Q: The target is a polymerase nucleotidyl transferase domain-containing protein from Bacillales: MKNIPDFFDNYHLPDGLYECTIEEIEQRFLFSEKRIYLWGLFKNLINRLIGLGLKPKALLIDGSFVTGREEPGDVDFAALIPPPVIEEALKTLDEHDKHAIFLFMSPENQTAIRSLFGTHLLLADTEDSLNHWVDFFRTGGANGKLRDRDPERDPDWVIVPQSKGILKVYLDGGDI

The starting design is a 69-residue minibinder: MTKEEREIRQFRKFFKQFVRENPQYQQYLDDLAGVSDAEFAWNIRLPPDVRFQFLDYVDRMLQELARRQ

In silico complex, binder last:
């Protein structure tokens, strides 16, 4: 099943892990100018990783981007990049591009990555560690706080349900 | 001040320094003059190649700070 289901509460995907394509995400989730902008930045970041030889085998996509929120804050995702992929890239890249790999892996750079690309970049090295991110992302917010309502920012702001749906994409081709 | 707030403030400081070294980008500072550090980080809109250029710059500056400890 490659289709992304309808929202169960007009806002969240039903609990589950939905394998889909980049094209299916673009058809479903690019319904505001903010979303088109964030997705463009996300694609730029993923295509940079691909150019470094760090093509993710899979992506998990979570957070307000995969909800009905008109203006999400970022694209939250986890990328499966096994160590042999990293090892091969380090063998073939020049020193400038090798440095870029360490840049993306460094926790100190994640605020700049978020500010520049609108993403939280999380890395998984195995299918098992990716599955732990699946469990984490499908679980709703830990404290369940109701966010302050701001009709001009996000009139549909709601408490995250205890369990919710997320997306998984396998990357088989080239650039996205 | 939280760790994130410090990093956002540092992000803007690095961009000001980056623009001093790359004056062709001055307009991006001028367009956001007077906004908070968080608003700067959220609203800055750079072309993709400039974003990667600045990300490389930030990484170099952070490495230099770490070496001085």
């Amino acid at each position: 099943m490659k289709n992304i289901p309808d929202f169960f509460d007009n806002y969240h995907l039903p609990d589950g892990l939905y394998e889909c394509t980049i094209e299916e995400i673009e058809q479903r989730f690019l319904f505001s100018e903010k979303r088109i902008y964030l997705w463009g930045l996300f694609k730029n970041l993923i295509n940079r990783l691909i150019g470094l030889g760090l093509k993710p085998k899979a992506l998990l996509i979570d957070g307000s981007f995969v909800t009905g929120r008109e203006e999400p804050g970022d694209v939250d995702f986890a990328a499966l990049i096994p160590p042999p992929v990293i090892e091969e890239a380090l063998k073939t890249l020049d020193e400038h591009d090798k440095h870029a790999i360490f840049l993306f892996m460094s926790p100190e750079n994640q605020t700049a990555i978020r500010s520049l690309f609108g993403t939280h970049l999380l890395l998984a090295d195995t299918e098992d560690s990716l599955n732990h991110w699946v469990d984490f992302f499908r679980t709703g917010g830990a404290n369940g706080k109701l966010r302050d309502r701001d009709p001009e920012r996000d009139p549909d702001w709601v408490i995250v349900p205890q369990s919710k749906g997320i997306l998984k994409v396998y990357l088989d081709g080239g650039d996205i | 001040m939280t760790k994130e707030e410090r990093e956002i403030r540092q992000f803007r400081k690095f961009f000001k320094q980056f623009v001093r070294e790359n004056p062709q980008y001055q307009q991006y500072l001028d367009d956001l003059a007077g906004v908070s550090d968080a608003e700067f980080a959220w609203n800055i809109r750079l072309p993709p190649d400039v974003r990667f250029q600045f990300l490389d710059y930030v990484d170099r500056m952070l490495q230099e700070l770490a070496r001085r400890q």

Where do they meet?

A: Mainly where binder helix 4 lies against a helical patch of the target. There, hydrophobic Leu103, Phe104, Ile113, Leu116 and Phe117 are bordered by polar Tyr37, Asn44, Glu108 and Asn109. All structures and outcomes here are computed predictions, untested by experiment.

Q: The first variant changes binder Lys13 to Glu in helix 1 and Ala66 to Arg in helix 4. Neither original residue keeps contact with the target. Would this compromise the hold?

A: Unlikely; the hold is predicted to tighten. Glu13 makes no steady contact, but Arg66 forms a salt bridge with target Glu108, the likelier contributor, though neither is tested alone. This variant becomes the template, the best design so far, on which further substitutions are made.

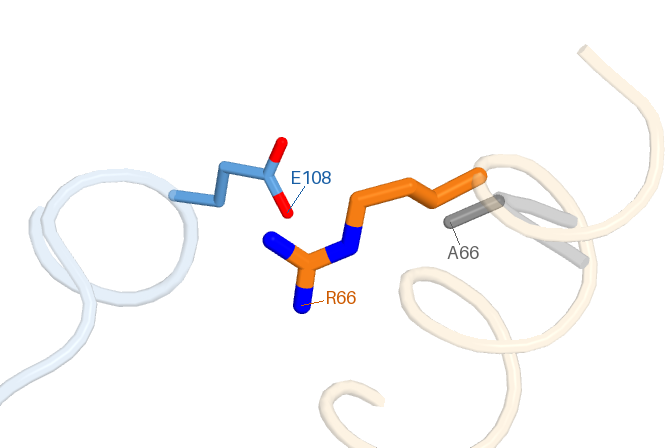
Ala66 to Arg beside target Glu108, with the old side chain gray, the new one orange and the target blue. Throughout, dashed lines are the polar contacts of just the one model drawn; the text counts only contacts that most of the models share.

Q: Binder Phe52, in helix 4, rests against target Arg48 and Phe117. Does Phe52 to Asn strengthen binding?

A: No, predicted binding weakens sharply, and no reliable bound arrangement emerges. A small polar amide probably cannot replace the ring's broad nonpolar surface.

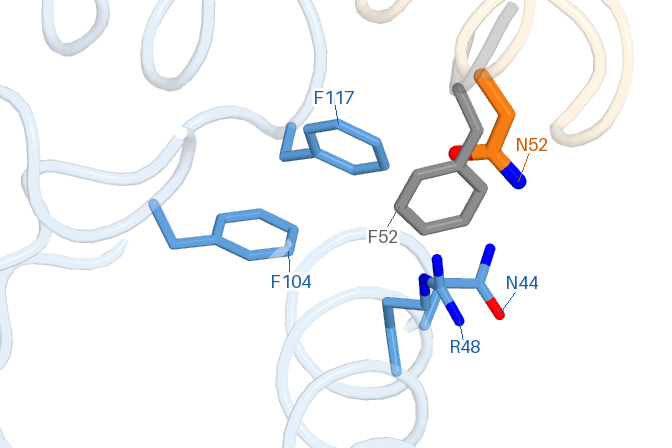
Phe52 to Asn, overlaid on the template's pose, near target Arg48 and Phe117.

Q: Along that helix, Leu55 nestles among target Leu103, Phe104, Ile113 and Leu116, while Asp59 hydrogen-bonds to target His99 and Asn109. Good or bad for binding: Phe52 to Gln, Leu55 to Trp and Asp59 to Leu?

A: Very bad, by prediction. The binder cannot be placed with confidence. Losing a ring, crowding a pocket and removing hydrogen bonds could each contribute.

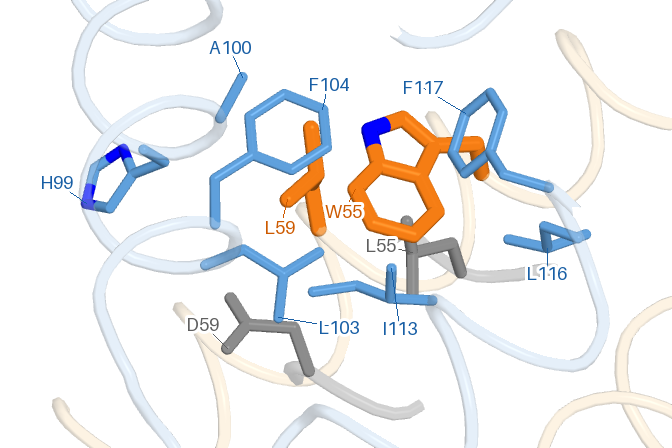
Leu55 to Trp and Asp59 to Leu, near target His99, Leu103 and Phe104.

Q: Is binding lower or higher after Asp59 to Thr alone? Besides its hydrogen bonds, the aspartate touches target Leu103.

A: Predicted binding is much lower. The placement is uncertain, but threonine may be unable to reproduce the carboxylate's hydrogen bonds.

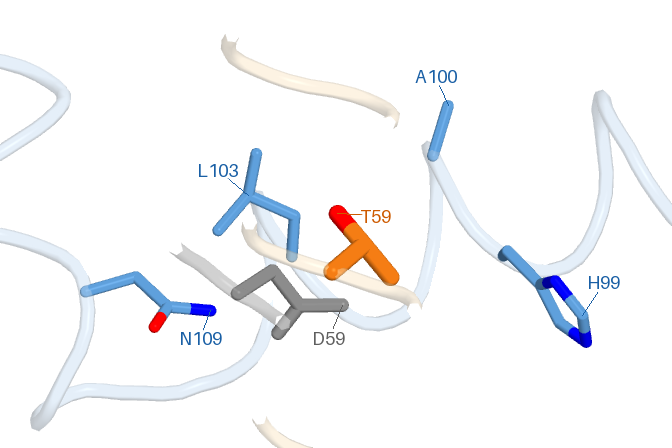
Asp59 to Thr, near target His99, Leu103 and Asn109.

Q: Binder Ala41 in helix 3 grazes target Ser115, loop residue Arg45 leans on target Tyr37, and Leu55 occupies its hydrophobic pocket. How does combining Ala41 to Met, Arg45 to Pro and Leu55 to Phe rank against the template?

A: The template is expected to bind far more strongly. The variant finds no convincing fit. Proline might distort the loop, or either larger side chain might crowd the interface.

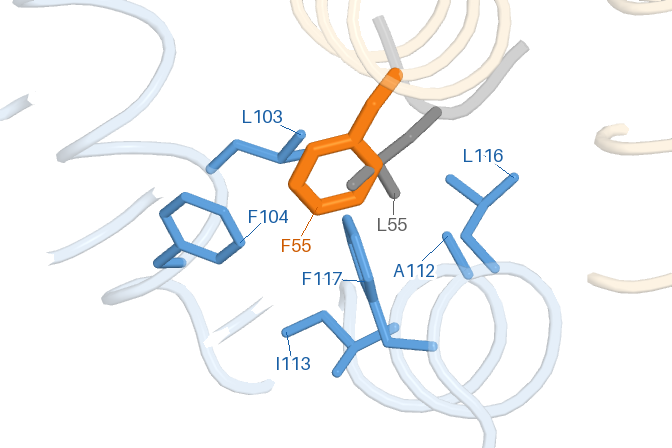
Leu55 to Phe, among target Leu103, Phe104, Ile113 and Leu116.

Q: Binder Pro48, early in helix 4, only brushes target Asn44. Is Pro48 to Ile harmful or helpful?

A: Very helpful in the modelled complex, and this becomes the template. Ile48 settles against target Asn44 and Phe117, suggesting that its branched hydrocarbon fills space that proline leaves open.

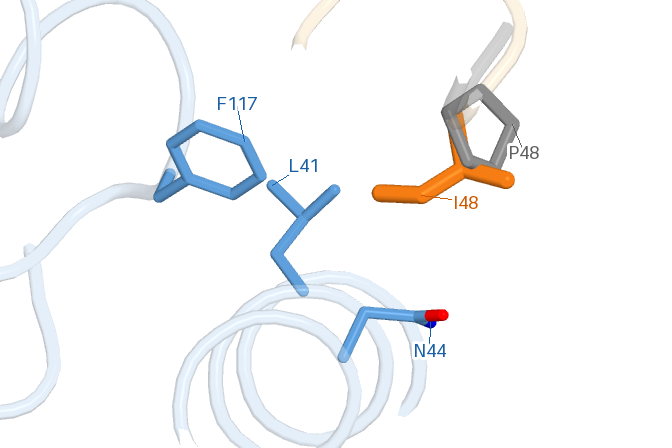
Pro48 to Ile, near target Leu41, Asn44 and Phe117.

Q: Binder Phe11 in helix 1 covers target Ala112, Ser115 and Leu116, while Trp42 in helix 3 has no steady partner. Would Phe11 to Leu with Trp42 to Glu loosen the hold?

A: Unlikely; the predicted hold stays about the same, so the template stands. Leu11 retains only target Ala112, but Glu42 forms a salt bridge with target Lys34, and binder Ile44 picks up target Ser115 and Leu116. Gains and losses may cancel.

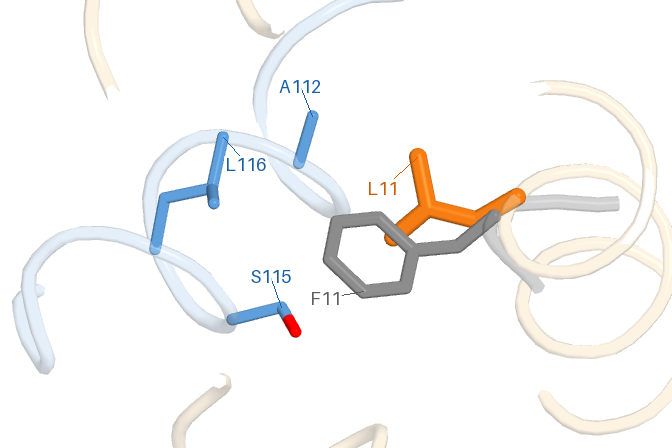
Phe11 to Leu, near target Ala112, Ser115 and Leu116.

Q: In helix 4, Arg51 hydrogen-bonds to the target's Tyr37 and Leu116 backbone, Asp59 bonds to target Asn109, and Leu62 touches target Glu108. Do Arg51 to Trp, Asp59 to Gln and Leu62 to Tyr together bring stronger binding?

A: No, computed binding is far weaker, with no dependable docking. Tryptophan cannot duplicate arginine's spread of hydrogen-bond donors, although the other substitutions may share the blame.

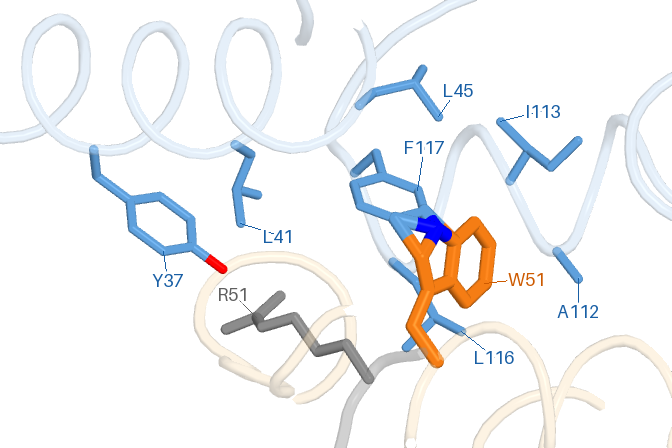
Arg51 to Trp, near target Tyr37, Leu41, Leu116 and Phe117.

Q: Asp56, also in helix 4, just reaches target Leu103. Is Asp56 to Lys good or bad?

A: Very bad for predicted binding. Yet Lys56 hydrogen-bonds to target His96 and lies against target Leu103, while binder Trp42 and Phe52 gain contacts. The contacts do not explain this loss.

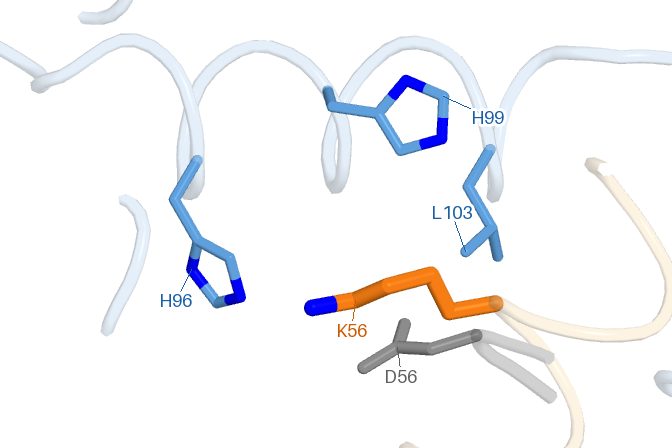
Asp56 to Lys, near target His96, His99 and Leu103.

Q: Binder Asp59 still touches target Leu103 and bonds to target Asn109. Is binding lower or higher after Asp59 to Phe?

A: Much lower, as modelled. The ring spreads across target His99, Phe102, Leu103, Ser106 and Asn109, but this apparently fails to make up for the lost hydrogen bond.

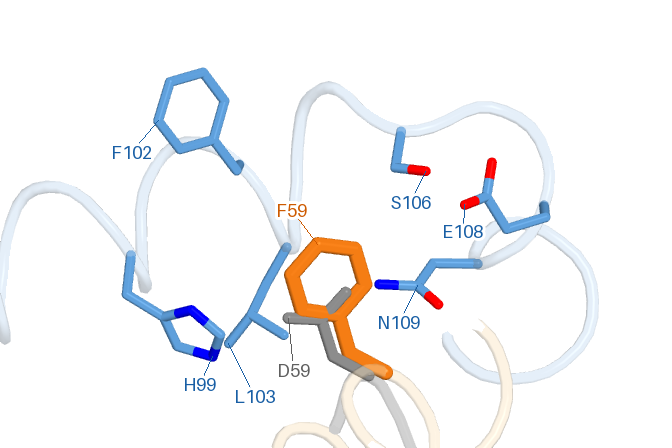
Asp59 to Phe, near target His99, Phe102, Leu103 and Asn109.

Q: Suppose that same aspartate changes along with the unpartnered Trp42. Which binds more strongly, the template or a variant with Trp42 to Gln and Asp59 to Trp?

A: Neither; they are predicted to be about equivalent, and the template stays. Gln42 has no lasting contact, while Trp59 covers the same surface as phenylalanine, plus target Glu108. Its larger ring may offset the lost bond, though Gln42 could also matter.

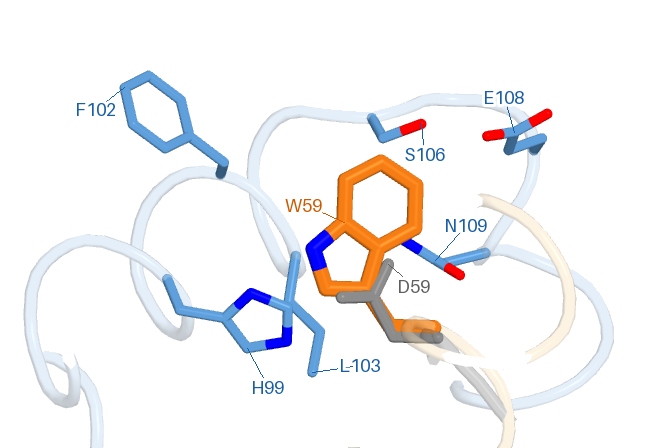
Asp59 to Trp, near target Phe102, Leu103, Glu108 and Asn109.

Q: Binder Phe11 and Leu55 both touch target Ala112 and Leu116, and Arg45 meets target Tyr37. Is combining Phe11 to Trp, Arg45 to Lys and Leu55 to Val harmful or helpful?

A: Very harmful, according to the prediction, which leaves the binder's position unresolved. Each substitution keeps its chemical class but alters shape. Valine may underfill the pocket, though its effect is not isolated.

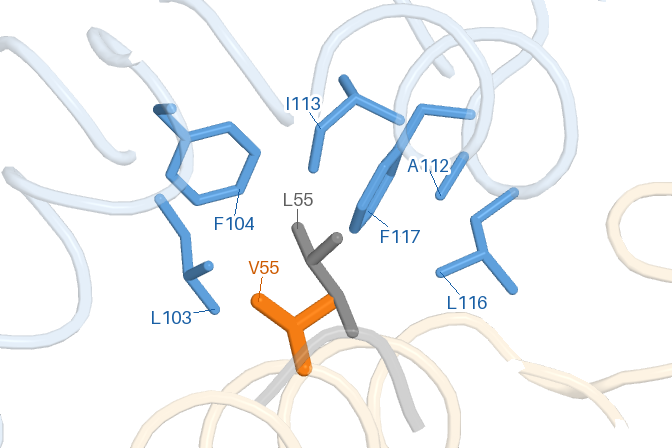
Leu55 to Val, among target Leu103, Phe104, Ile113 and Leu116.

Q: Binder Ile8 in helix 1 skims target Thr111, loop residue Ile44 skims target Tyr37, and Trp42 lacks a steady contact. Would Ile8 to Leu, Trp42 to Glu and Ile44 to Leu compromise the hold?

A: Unlikely; a tighter hold is expected, and all three enter the template. The contacts are faint: Leu8 with target Thr111 and Ser115, Glu42 with target Lys34, and Leu44 with target Tyr37. Charge attraction may help, but these contacts establish no clear cause.

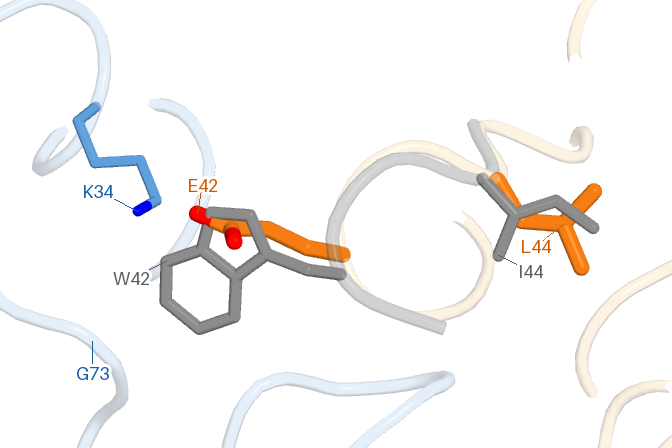
Trp42 to Glu and Ile44 to Leu, with target Lys34 and Gly73.

Q: Binder Glu7 in helix 1 hydrogen-bonds to target Thr111, Glu42 brushes target Lys34, and Asp59 bonds to target Asn109. Do Glu7 to Ser, Glu42 to Asp and Asp59 to Glu strengthen binding?

A: No, predicted binding falls steeply. Glu59 keeps the bond to target Asn109, but Ser7 loses its hydrogen bond, Asp42 has no steady contact, and binder Leu55 parts from target Phe104. Side-chain reach probably matters, though the effects cannot be separated.

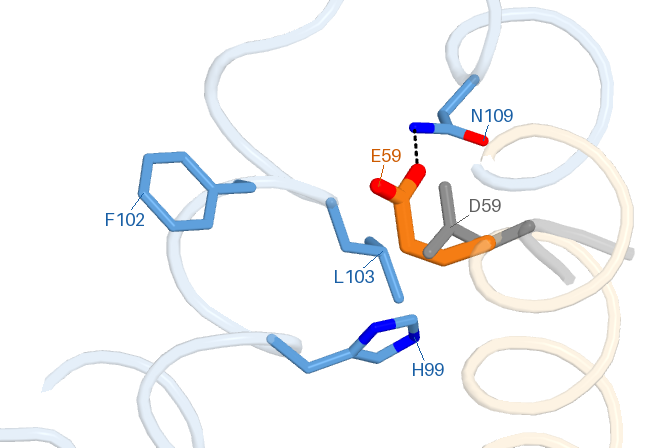
Asp59 to Glu, near target His99, Leu103 and Asn109.

Q: Binder Ile48 sits against target Asn44, while Met61 in helix 4 and terminal Gln69 have no regular partners. Is binding lower or higher after Ile48 to Pro, Met61 to Lys and Gln69 to Arg?

A: Lower, by prediction. Pro48 still meets target Asn44, Lys61 and Arg69 stay unengaged, and binder Asp59 gains a hydrogen bond to target His99. The contacts explain little, but the earlier single substitution at position 48 points to the return of proline.

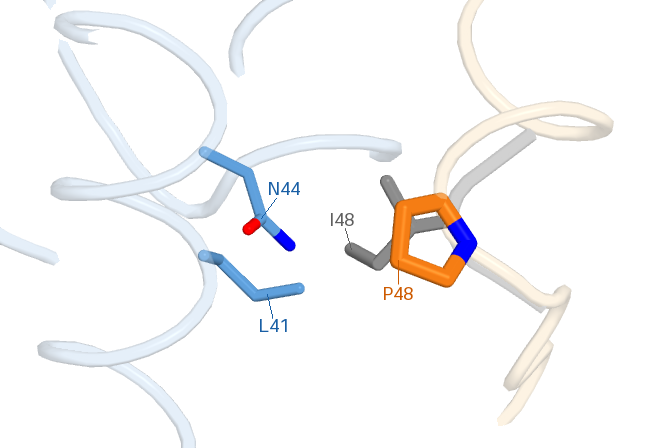
Ile48 to Pro, near target Leu41 and Asn44.

Q: Binder Phe52 now contacts target Leu45, Arg48 and Phe117. Good or bad for binding: Phe52 to Trp?

A: Neither, as computed, so phenylalanine stays. Trp52 keeps those contacts, reaches target Phe104 and hydrogen-bonds to target Asn44, while binder Leu55 trades target Phe104 for Phe117. This site seems to accept either aromatic side chain.

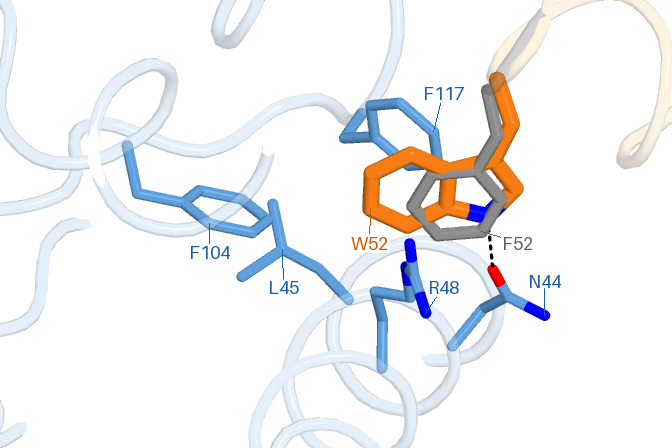
Phe52 to Trp, near target Asn44, Leu45, Arg48, Phe104 and Phe117.

Q: Which design is best overall?

A: The one carrying Ile8 to Leu, Lys13 to Glu, Trp42 to Glu, Ile44 to Leu, Pro48 to Ile and Ala66 to Arg: MTKEERELRQFREFFKQFVRENPQYQQYLDDLAGVSDAEFAENLRLPIDVRFQFLDYVDRMLQELRRRQ

It is predicted to bind far better than the start, with a confidently modelled interface.

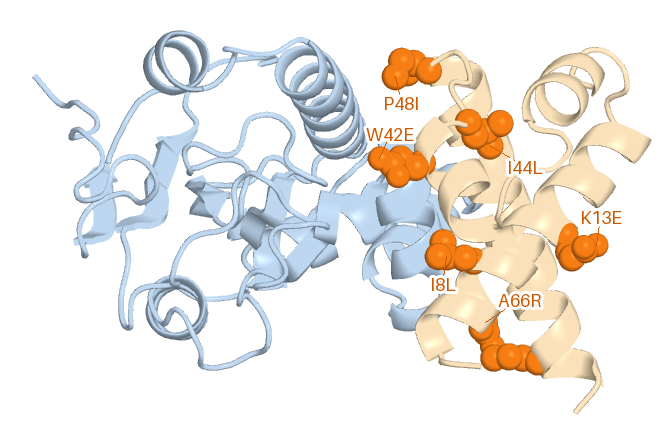
The final complex, with the target pale blue, the binder pale orange and side chains that differ from the start as orange spheres.

Q: What does this target want from a binder?

A: The predictions favor a hydrophobic face on binder helix 4: isoleucine at 48, phenylalanine or tryptophan at 52, and leucine at 55. Around it they favor polar partners, with Arg51 for target Tyr37, Asp59 for target Asn109 and Arg66 for target Glu108. Binder Glu7 and Phe11 add a hydrogen bond and packing from helix 1.

They disfavor proline at 48, asparagine at 52, lysine at 56, and threonine or phenylalanine at 59, although tryptophan there is tolerated in one combination. Replacing Arg51 or resizing Leu55 also looks risky, but that evidence comes only from combined substitutions.